Student: The target is an HK97 gp10 family phage protein from Haloferacales: METHGTIAPASLDEAEAAFDRVGPTAQVVVRETAKAMEFDREEYSERVTGDVIETVRNALFAESLSVTVGTRAEFDDWRSTHEEYVVVELGNPDVERVAWHAVPFAETVLATTFQNEEDAAVSTLRRNAFGRVYRDALLGEEAEGDDDASAGADDDTATDAAGTDGDATGADR

The starting design is a 66-residue minibinder: QRSFWFRKLSKSELKKRFKKIAKIARDAFRETFGDDFPDDGNDDAEFFLELILAFVLELLFNVKDD

Predicted complex (target, then binder):
């Protein structure tokens, strides 16, 4: 039984903090990739957009989620001590290898079964966890209305930042 | 036009460029996550970085790659 990844938030506040921390990292990764591929000014302006940076931010967060890989028996043992968790399991239940990620603040555990392709299963699980649990909690398409929390987050693709420079520090919300 | 020469690079050349970018990305991740992020040369960190960089490249060029 092995665990991979560094983000295992125990609360929504911890998840939000981790999501905020990967924002500047996403910008660096996208911009440095474009520089290393020698984009000219026009190509940089057309391709290094706020949408791309936000998509990479979501992927960086998701791919950093802590995932445990083990056997069916090990996962079942985990479940037996966490019966309050709703289980979302994908894949063929007849195989022996399971990857899972627990989300305590949502009382949900996501799991994916696999035979051979552990890395692909782990990545699929992480993206499913993000899409099913974290996206709504962090970006909250509903946040508009009561909280104001959704500034540029969810609703329609977070494309505000607007591929302009000088990001990050502004009064980003 | 010049922007398309990237698609004509060999896999070996692309891997060389990815390794350079991976070091920069790894340093940025280490500043974000501190000592929790694995050191250079760790197999899980290398796979993570390659996966992320391939994804970034797909987004930047609209190239689909498994």
């Amino acid at each position: 039984m092995e665990t991979h990844g560094t983000i295992a938030p125990a609360s929504l506040d911890e998840a939000e903090a981790a999501f905020d921390r990967v924002g500047p990292t996403a910008q660096v990764v996208v911009r440095e990739t474009a520089k290393a591929m020698e984009f000219d000014r026009e190509e940089y302006s057309e391709r290094v957009t706020g949408d791309v940076i936000e998509t990479v931010r979501n992927a960086l967060f998701a791919e950093s989620l802590s995932v445990t890989v083990g056997t069916r028996a090990e996962f079942d043992d985990w479940r037996s001590t966490h019966e309050e968790y709703v289980v979302v399991e994908l894949g063929n239940p007849d195989v022996e290898r399971v990857a899972w990620h627990a989300v305590p603040f949502a009382e949900t555990v996501l799991a994916t079964t696999f035979q051979n392709e552990e890395d692909a299963a782990v990545s699929t699980l992480r993206r499913n966890a993000f899409g099913r649990v974290y996206r709504d909690a962090l970006l909250g398409e509903e946040a508009e209305g009561d909280d104001d929390a959704s500034a540029g987050a969810d609703d329609d693709t977070a494309t505000d930042a607007a591929g302009t420079d000088g990001d990050a520090t502004g009064a980003d919300r | 036009q010049r922007s398309f020469w990237f698609r004509k690079l060999s896999k070996s050349e692309l891997k060389k460029r990815f390794k350079k970018i991976a070091k920069i990305a790894r340093d940025a991740f280490r500043e974000t996550f501190g000592d929790d992020f694995p050191d250079d040369g760790n197999d899980d960190a290398e796979f993570f970085l390659e996966l992320i960089l391939a994804f970034v490249l797909e987004l930047l060029f609209n190239v689909k790659d498994d």

Where do they meet?

Tutor: The binder's two helices lie on a largely helical surface. It runs from target H4, T6 and I7, across V22, T33, M37 and F39, to R47, V52, L60 and E63, mixing nonpolar side chains with charged ones. Every structure and every effect on binding here is computed by a predictive model, not measured.

Student: Binder L57, in the second helix, rests against target T33 and M37. Would the mutation L57Q make the binder better?

Tutor: Probably not; the prediction is worse, with no reliable placement on the target. A polar amide likely suits the methionine and threonine methyl group less well than leucine does. The starting design stays as the parent sequence.

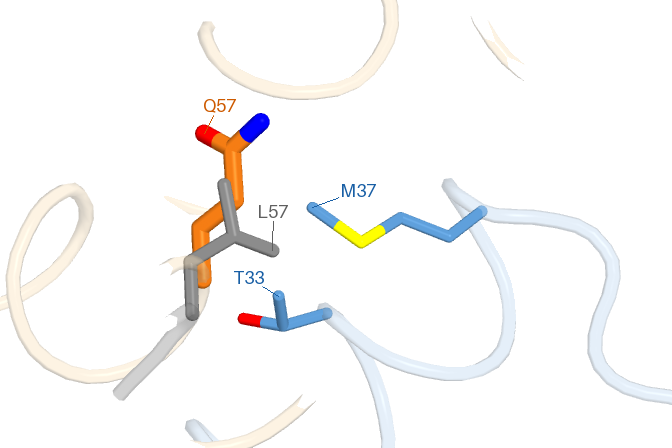
Binder L57Q beside target T33 and M37, with the old side chain gray, the new one orange and target residues blue. The close-ups each come from a single predicted structure, whose polar contacts are dashed; the text follows the consensus of the predictions, so the two can differ.

Student: Binder W5 touches target E38, L53 grazes target V29 and T33, and F61 lies on target M37 and F39. Do W5D, L53W and F61L together undermine the parent sequence?

Tutor: No, the mutant is predicted to keep pace. Its position is uncertain, though, so this is weak evidence that the mutations are tolerated. They are not kept.

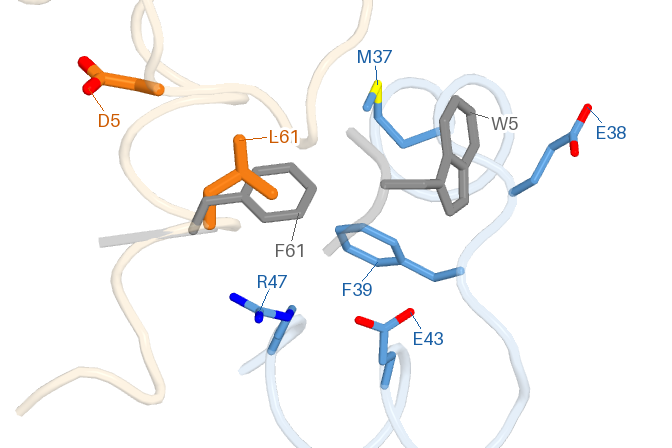
Binder F61L and W5D with target M37, E38, F39, E43 and R47.

Student: Binder D36, in the loop between the helices, contacts target T6. Tighter or looser binding after D36N?

Tutor: Looser, by prediction, and without a dependable arrangement. Asparagine keeps the size but drops the charge, which might help shape the loop; the T6 contact alone doesn't explain the loss.

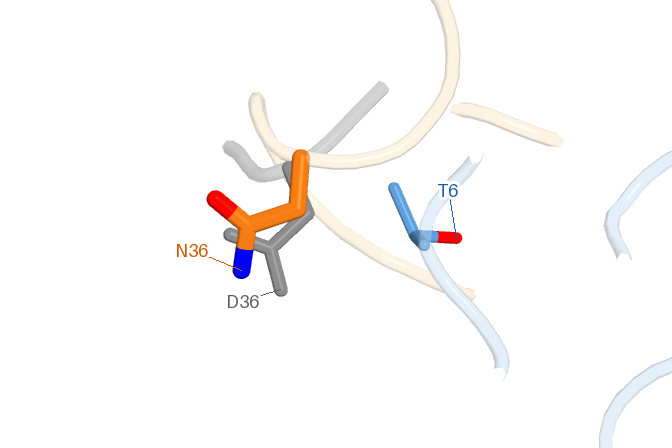
Binder D36N near target T6.

Student: Binder L9, in the opening loop, brushes target M37, and L57 meets target T33 and M37. Should L9D with L57I be avoided?

Tutor: Yes, predicted binding drops, and the model cannot settle the binder in place. Aspartate brings charge near the methionine, while isoleucine branches closer to the backbone than leucine. Either could be responsible.

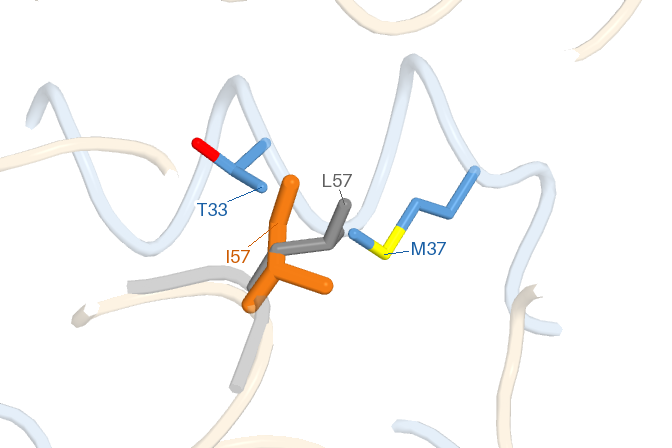
Binder L57I with target T33 and M37.

Student: Binder F33, in the first helix, covers target I7 and V22; F55, in the second, covers target T55 and A59; and F61 covers target M37 and F39. Is the F33Q, F55Q, F61V mutant a stronger binder than the parent sequence?

Tutor: No, it is expected to be weaker, and no trustworthy complex emerges. Removing these rings probably strips nonpolar packing from across the site, though their shares can't be separated.

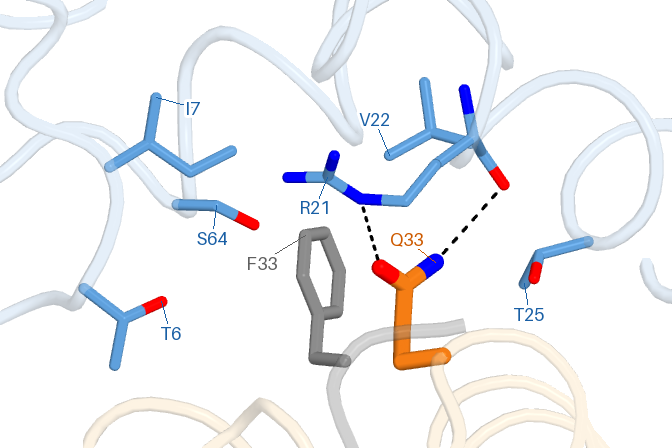
Binder F33Q with target I7, V22 and neighboring residues.

Student: Binder L9 skims target M37, I21 in the first helix sits on target T33 and A36, and D44 in the second hydrogen-bonds to target H4. Would L9Y, I21L and D44E make the binder better?

Tutor: Probably, yes, and this becomes the parent sequence. Y9 packs against target M37 and hydrogen-bonds to its backbone, L21 additionally reaches target E32, and E44 keeps the bond to target H4 while also leaning on it. Binder W5 loses target E38. Better reach may explain the predicted gain, but no single mutation can claim it.

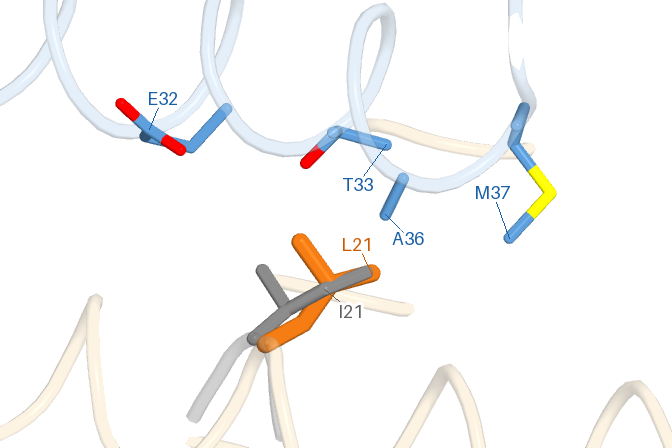
Binder I21L with target E32, T33, A36 and M37.

Student: Binder F33 contacts target I7 and V22, and F47 in the second helix contacts target D119. Do F33W and F47W undermine what the parent sequence does well?

Tutor: Yes, modelled binding weakens. W33 spreads onto target T6, A18 and R21 as well, but W47 has no lasting contact. That loss may outweigh the extra packing, or tryptophan may crowd position 33.

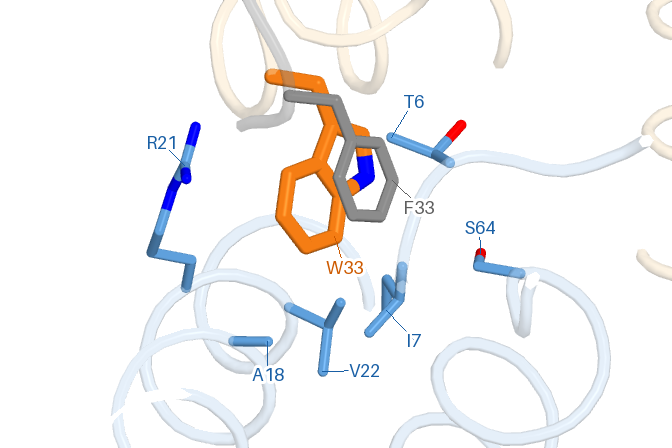
Binder F33W with target T6, I7, A18, R21, V22 and S64.

Student: In the second helix, binder F48 lies against target E63, and L53 is just within reach of target V29 and T33. Tighter or looser after F48M and L53Q?

Tutor: Much looser in the prediction, with no clear docking. Methionine lacks the flat ring, and glutamine may disturb nonpolar packing, possibly within the binder itself.

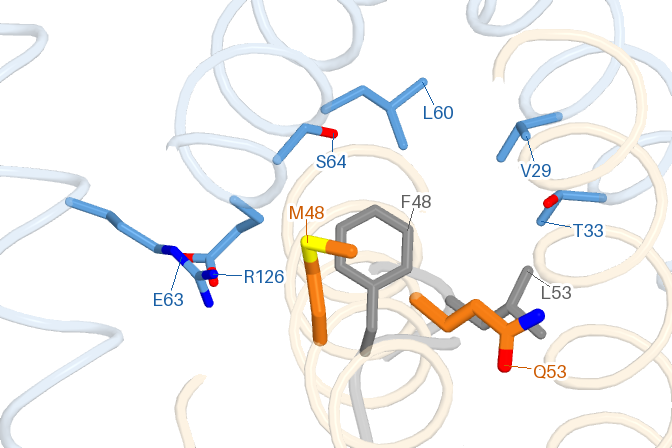
Binder F48M and L53Q with target V29, T33, E63 and nearby residues.

Student: Binder F37, in the connecting loop, has no regular target partner, F47 meets target D119, and L57 meets target T33 and M37. Should F37W, F47L and L57E be avoided?

Tutor: As a set, yes: predicted binding falls sharply and the placement is unreliable. Burying a charge against target M37 is a plausible cause, consistent with L57Q, but the other mutations may contribute.

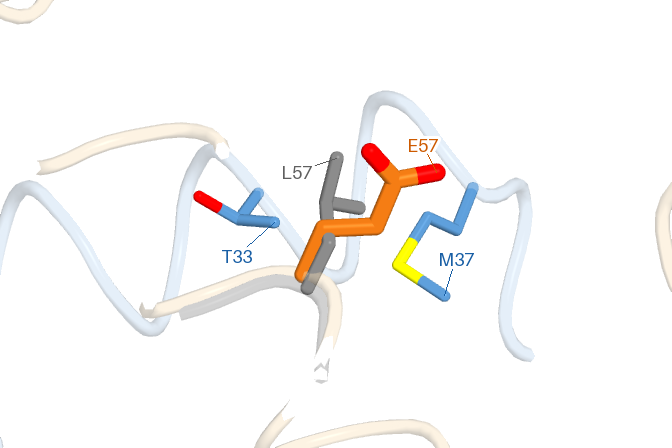
Binder L57E with target T33 and M37.

Student: Binder L21 contacts target E32, T33 and A36, and L59 contacts target V52 and T55. Binder L60 nestles among target T33, F39, R47 and V48, with a backbone hydrogen bond to R47. Is the L21F, L59E, L60I mutant stronger than the parent sequence?

Tutor: No, it is predicted to be far weaker, with no credible fit. Added bulk, a charge beside valine and altered branching in a pocket are all possible causes.

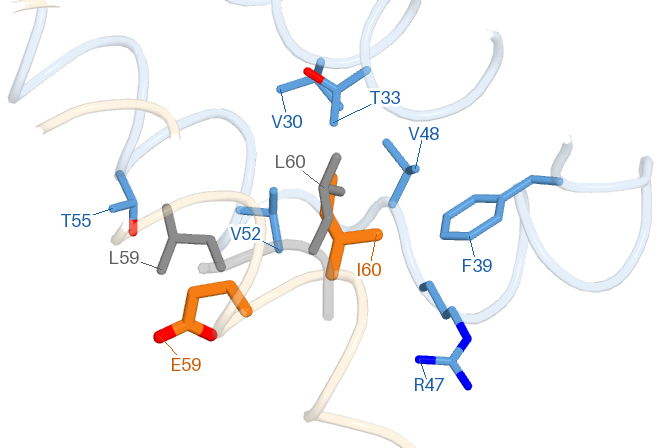
Binder L60I and L59E with target T33, F39, V52, T55 and their neighbors.

Student: Binder Y9 holds target M37, L60 fills that pocket, and F61 lies on target M37 and F39 with a backbone bond to target R47. Would Y9E, L60Q and F61E make the binder better?

Tutor: Probably not; it looks far worse, and the model finds no convincing position. Polar and charged groups likely make poor partners for the hydrophobic patch at target M37 and F39.

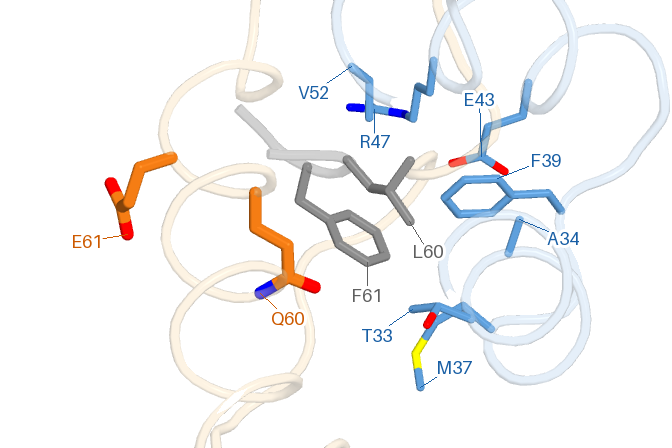
Binder L60Q and F61E, laid onto the earlier design's pose, near target T33, M37, F39 and R47.

Student: Binder F4, near the chain's start, makes no consistent target contact, and L51 in the second helix touches target E63. Do F4E and L51A undermine the parent sequence?

Tutor: No, predicted binding is about level. Neither new residue holds on to the target, suggesting that L51's contact is dispensable. The parent sequence stays as it is.

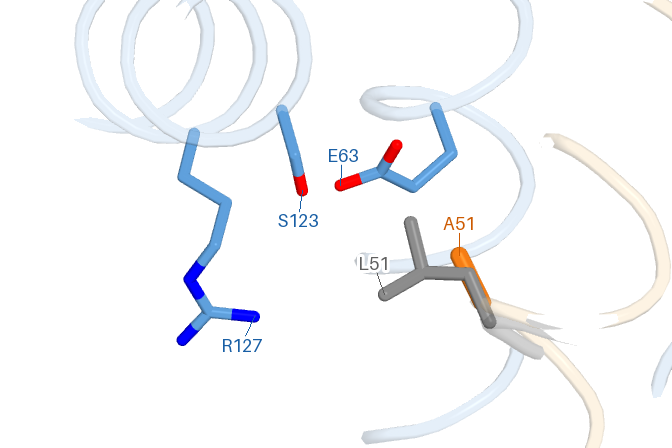
Binder L51A with target E63, S123 and R127.

Student: Binder R17, in the first helix, hydrogen-bonds to the backbone of target A36, leans on target M37 and E38, and forms a salt bridge with E38. Binder L59 rests on target V52 and T55. Tighter or looser after R17K and L59S?

Tutor: Tighter, the model predicts, so both enter the parent sequence. K17 preserves the hydrogen bond and salt bridge, S59 only grazes target V52, T55 and V56, and binder F61 gains packing on target R47. Smaller side chains may let the helices settle, but the contacts offer no clear explanation.

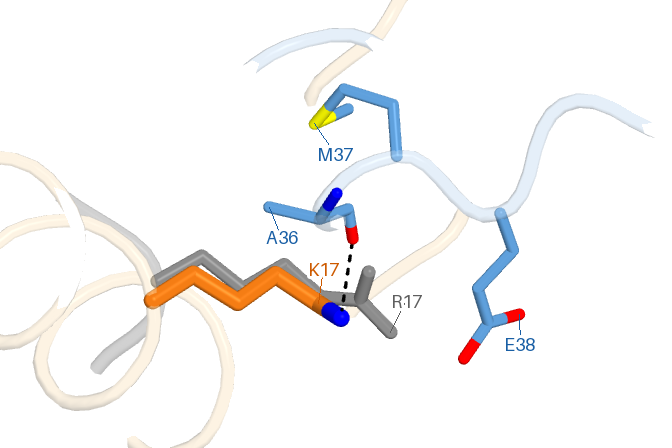
Binder R17K with target A36, M37 and E38.

Student: Neither binder K8, in the opening loop, nor N62, ending the second helix, has a steady target partner. Should K8R and N62A be avoided?

Tutor: No, they boost predicted binding and are carried forward. R8 forms a salt bridge with target E43, despite the like charge of target R47 nearby, while A62 makes no lasting contact. Binder F47 and I52 also regain target D119 and E63, respectively. The bridge is a plausible contributor.

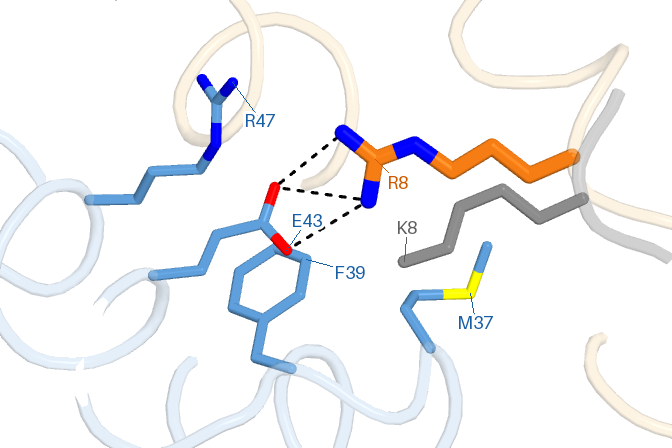
Binder K8R with target M37, F39, E43 and R47.

Student: Binder K17 engages target A36, M37 and E38, while T32 in the first helix lies against target R21 and hydrogen-bonds to target T25. Is the K17H, T32D mutant stronger than the parent sequence?

Tutor: No, far weaker by prediction, and its location is unresolved. Histidine is shorter and mostly neutral, so it probably cannot sustain the salt bridge, and aspartate lacks threonine's hydroxyl and methyl groups.

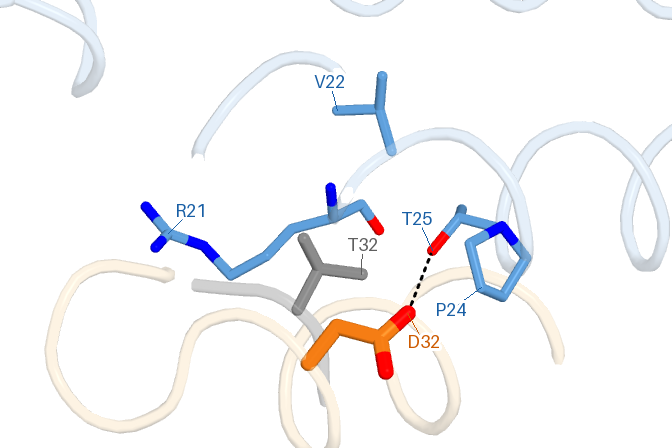
Binder T32D with target R21, V22, P24 and T25.

Student: Binder R8 pairs with target E43, close to target R47. Would R8K alone make the binder better?

Tutor: Probably not; it looks worse, and K8 keeps no steady contact. This reversal isolates arginine's predicted benefit. Charge alone seems insufficient; the longer, forked side chain probably reaches target E43 more readily.

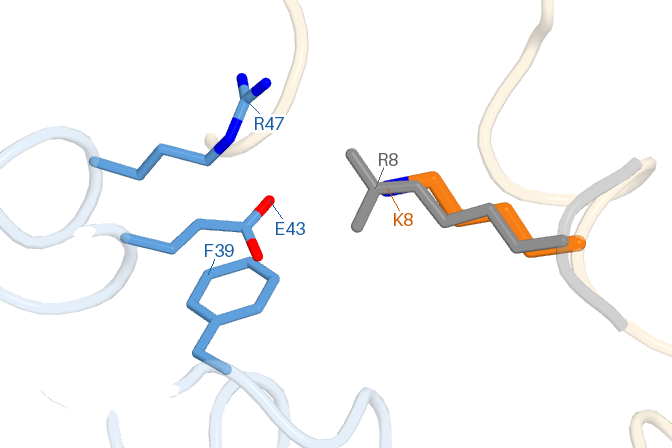
Binder R8K with target F39, E43 and R47.

Student: Binder Y9 packs on target M37 and bonds to its backbone, and D36 touches target T6. Do Y9K and D36Y undermine the parent sequence?

Tutor: Yes, expected binding declines. Y36 lies on target G5 and T6, but K9 scarcely reaches target M37, and binder R8 loses its salt bridge. Tyrosine at 9 may steady that loop, although D36Y could also cost something, as D36N does.

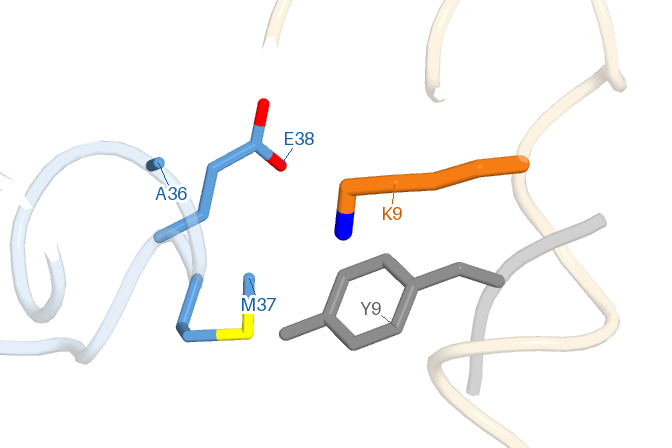
Binder Y9K with target A36, M37 and E38.

Student: Binder L14, in the first helix, lightly touches target M37, and L60 sits among target T33, F39, R47, V48 and V52. Tighter or looser after L14E and L60E?

Tutor: Far looser, as modelled, with no secure placement. A carboxylate is probably costly in that mostly nonpolar pocket, even near target R47, though L14E may share the blame.

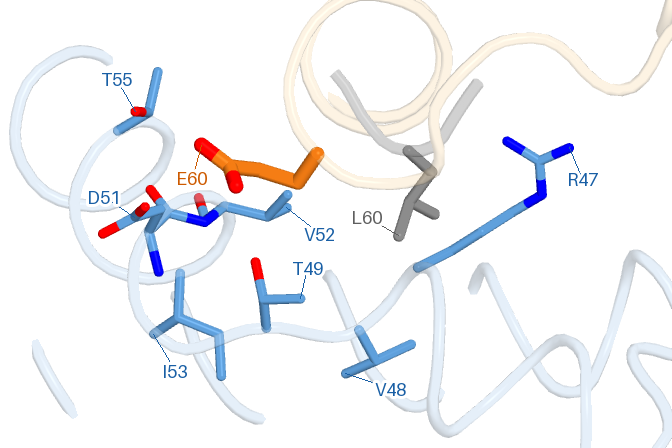
Binder L60E, laid onto the earlier design's pose, near target R47, V48, V52 and T55.

Student: Binder F37 now just brushes target T6. Should F37Y be avoided?

Tutor: No, it improves predicted binding and joins the parent sequence. Y37 has no steady target contact, yet binder T32 gains target V22 and binder F33 gains target S64. The effect seems indirect, perhaps through the loop's shape.

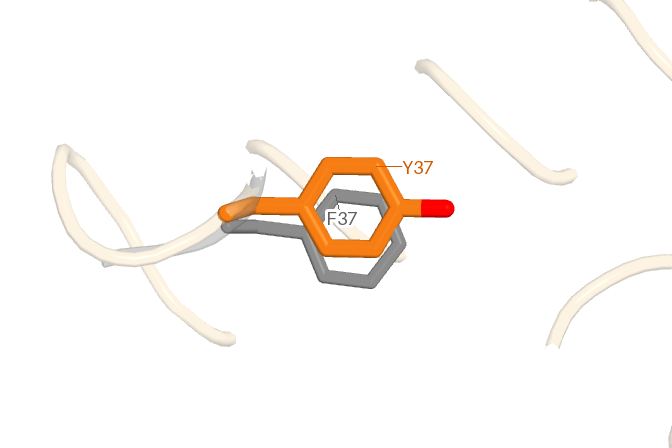
Binder F37Y, with no target residue close enough to be drawn.

Student: Which design comes out best overall?

Tutor: That one, carrying K8R, L9Y, R17K, I21L, F37Y, D44E, L59S and N62A. It is predicted to bind far better than the start, with a confidently modelled interface. Its sequence is: QRSFWFRRYSKSELKKKFKKLAKIARDAFRETFGDDYPDDGNDEAEFFLELILAFVLESLFAVKDD

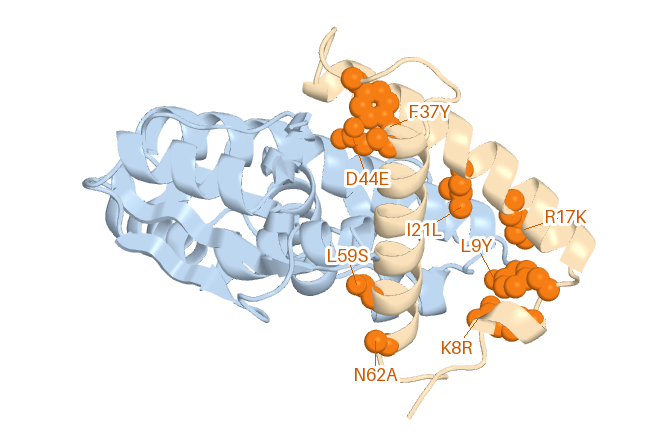
The whole final complex, with the target pale blue, the binder pale orange and side chains that differ from the start as orange spheres.

Student: So what does this target want from a binder?

Tutor: The predictions favor a nonpolar center: binder L21, L57, L60 and F61 around target T33, M37 and F39, extended by phenylalanines at binder 33, 48 and 55. At the edges they favor binder R8 for target E43, Y9 for target M37, K17 for target A36 and E38, T32 for target T25, and E44 for target H4. In the connecting loop, they prefer binder D36 and Y37, while binder 51 and 59 appear to tolerate small side chains.

They argue against polar or charged residues at binder 57 and 60, and against assuming that a bigger ring fits better. The cleanest evidence concerns binder 8, 36, 37 and 57, each mutated alone; the other preferences are inferred from contacts and grouped mutations.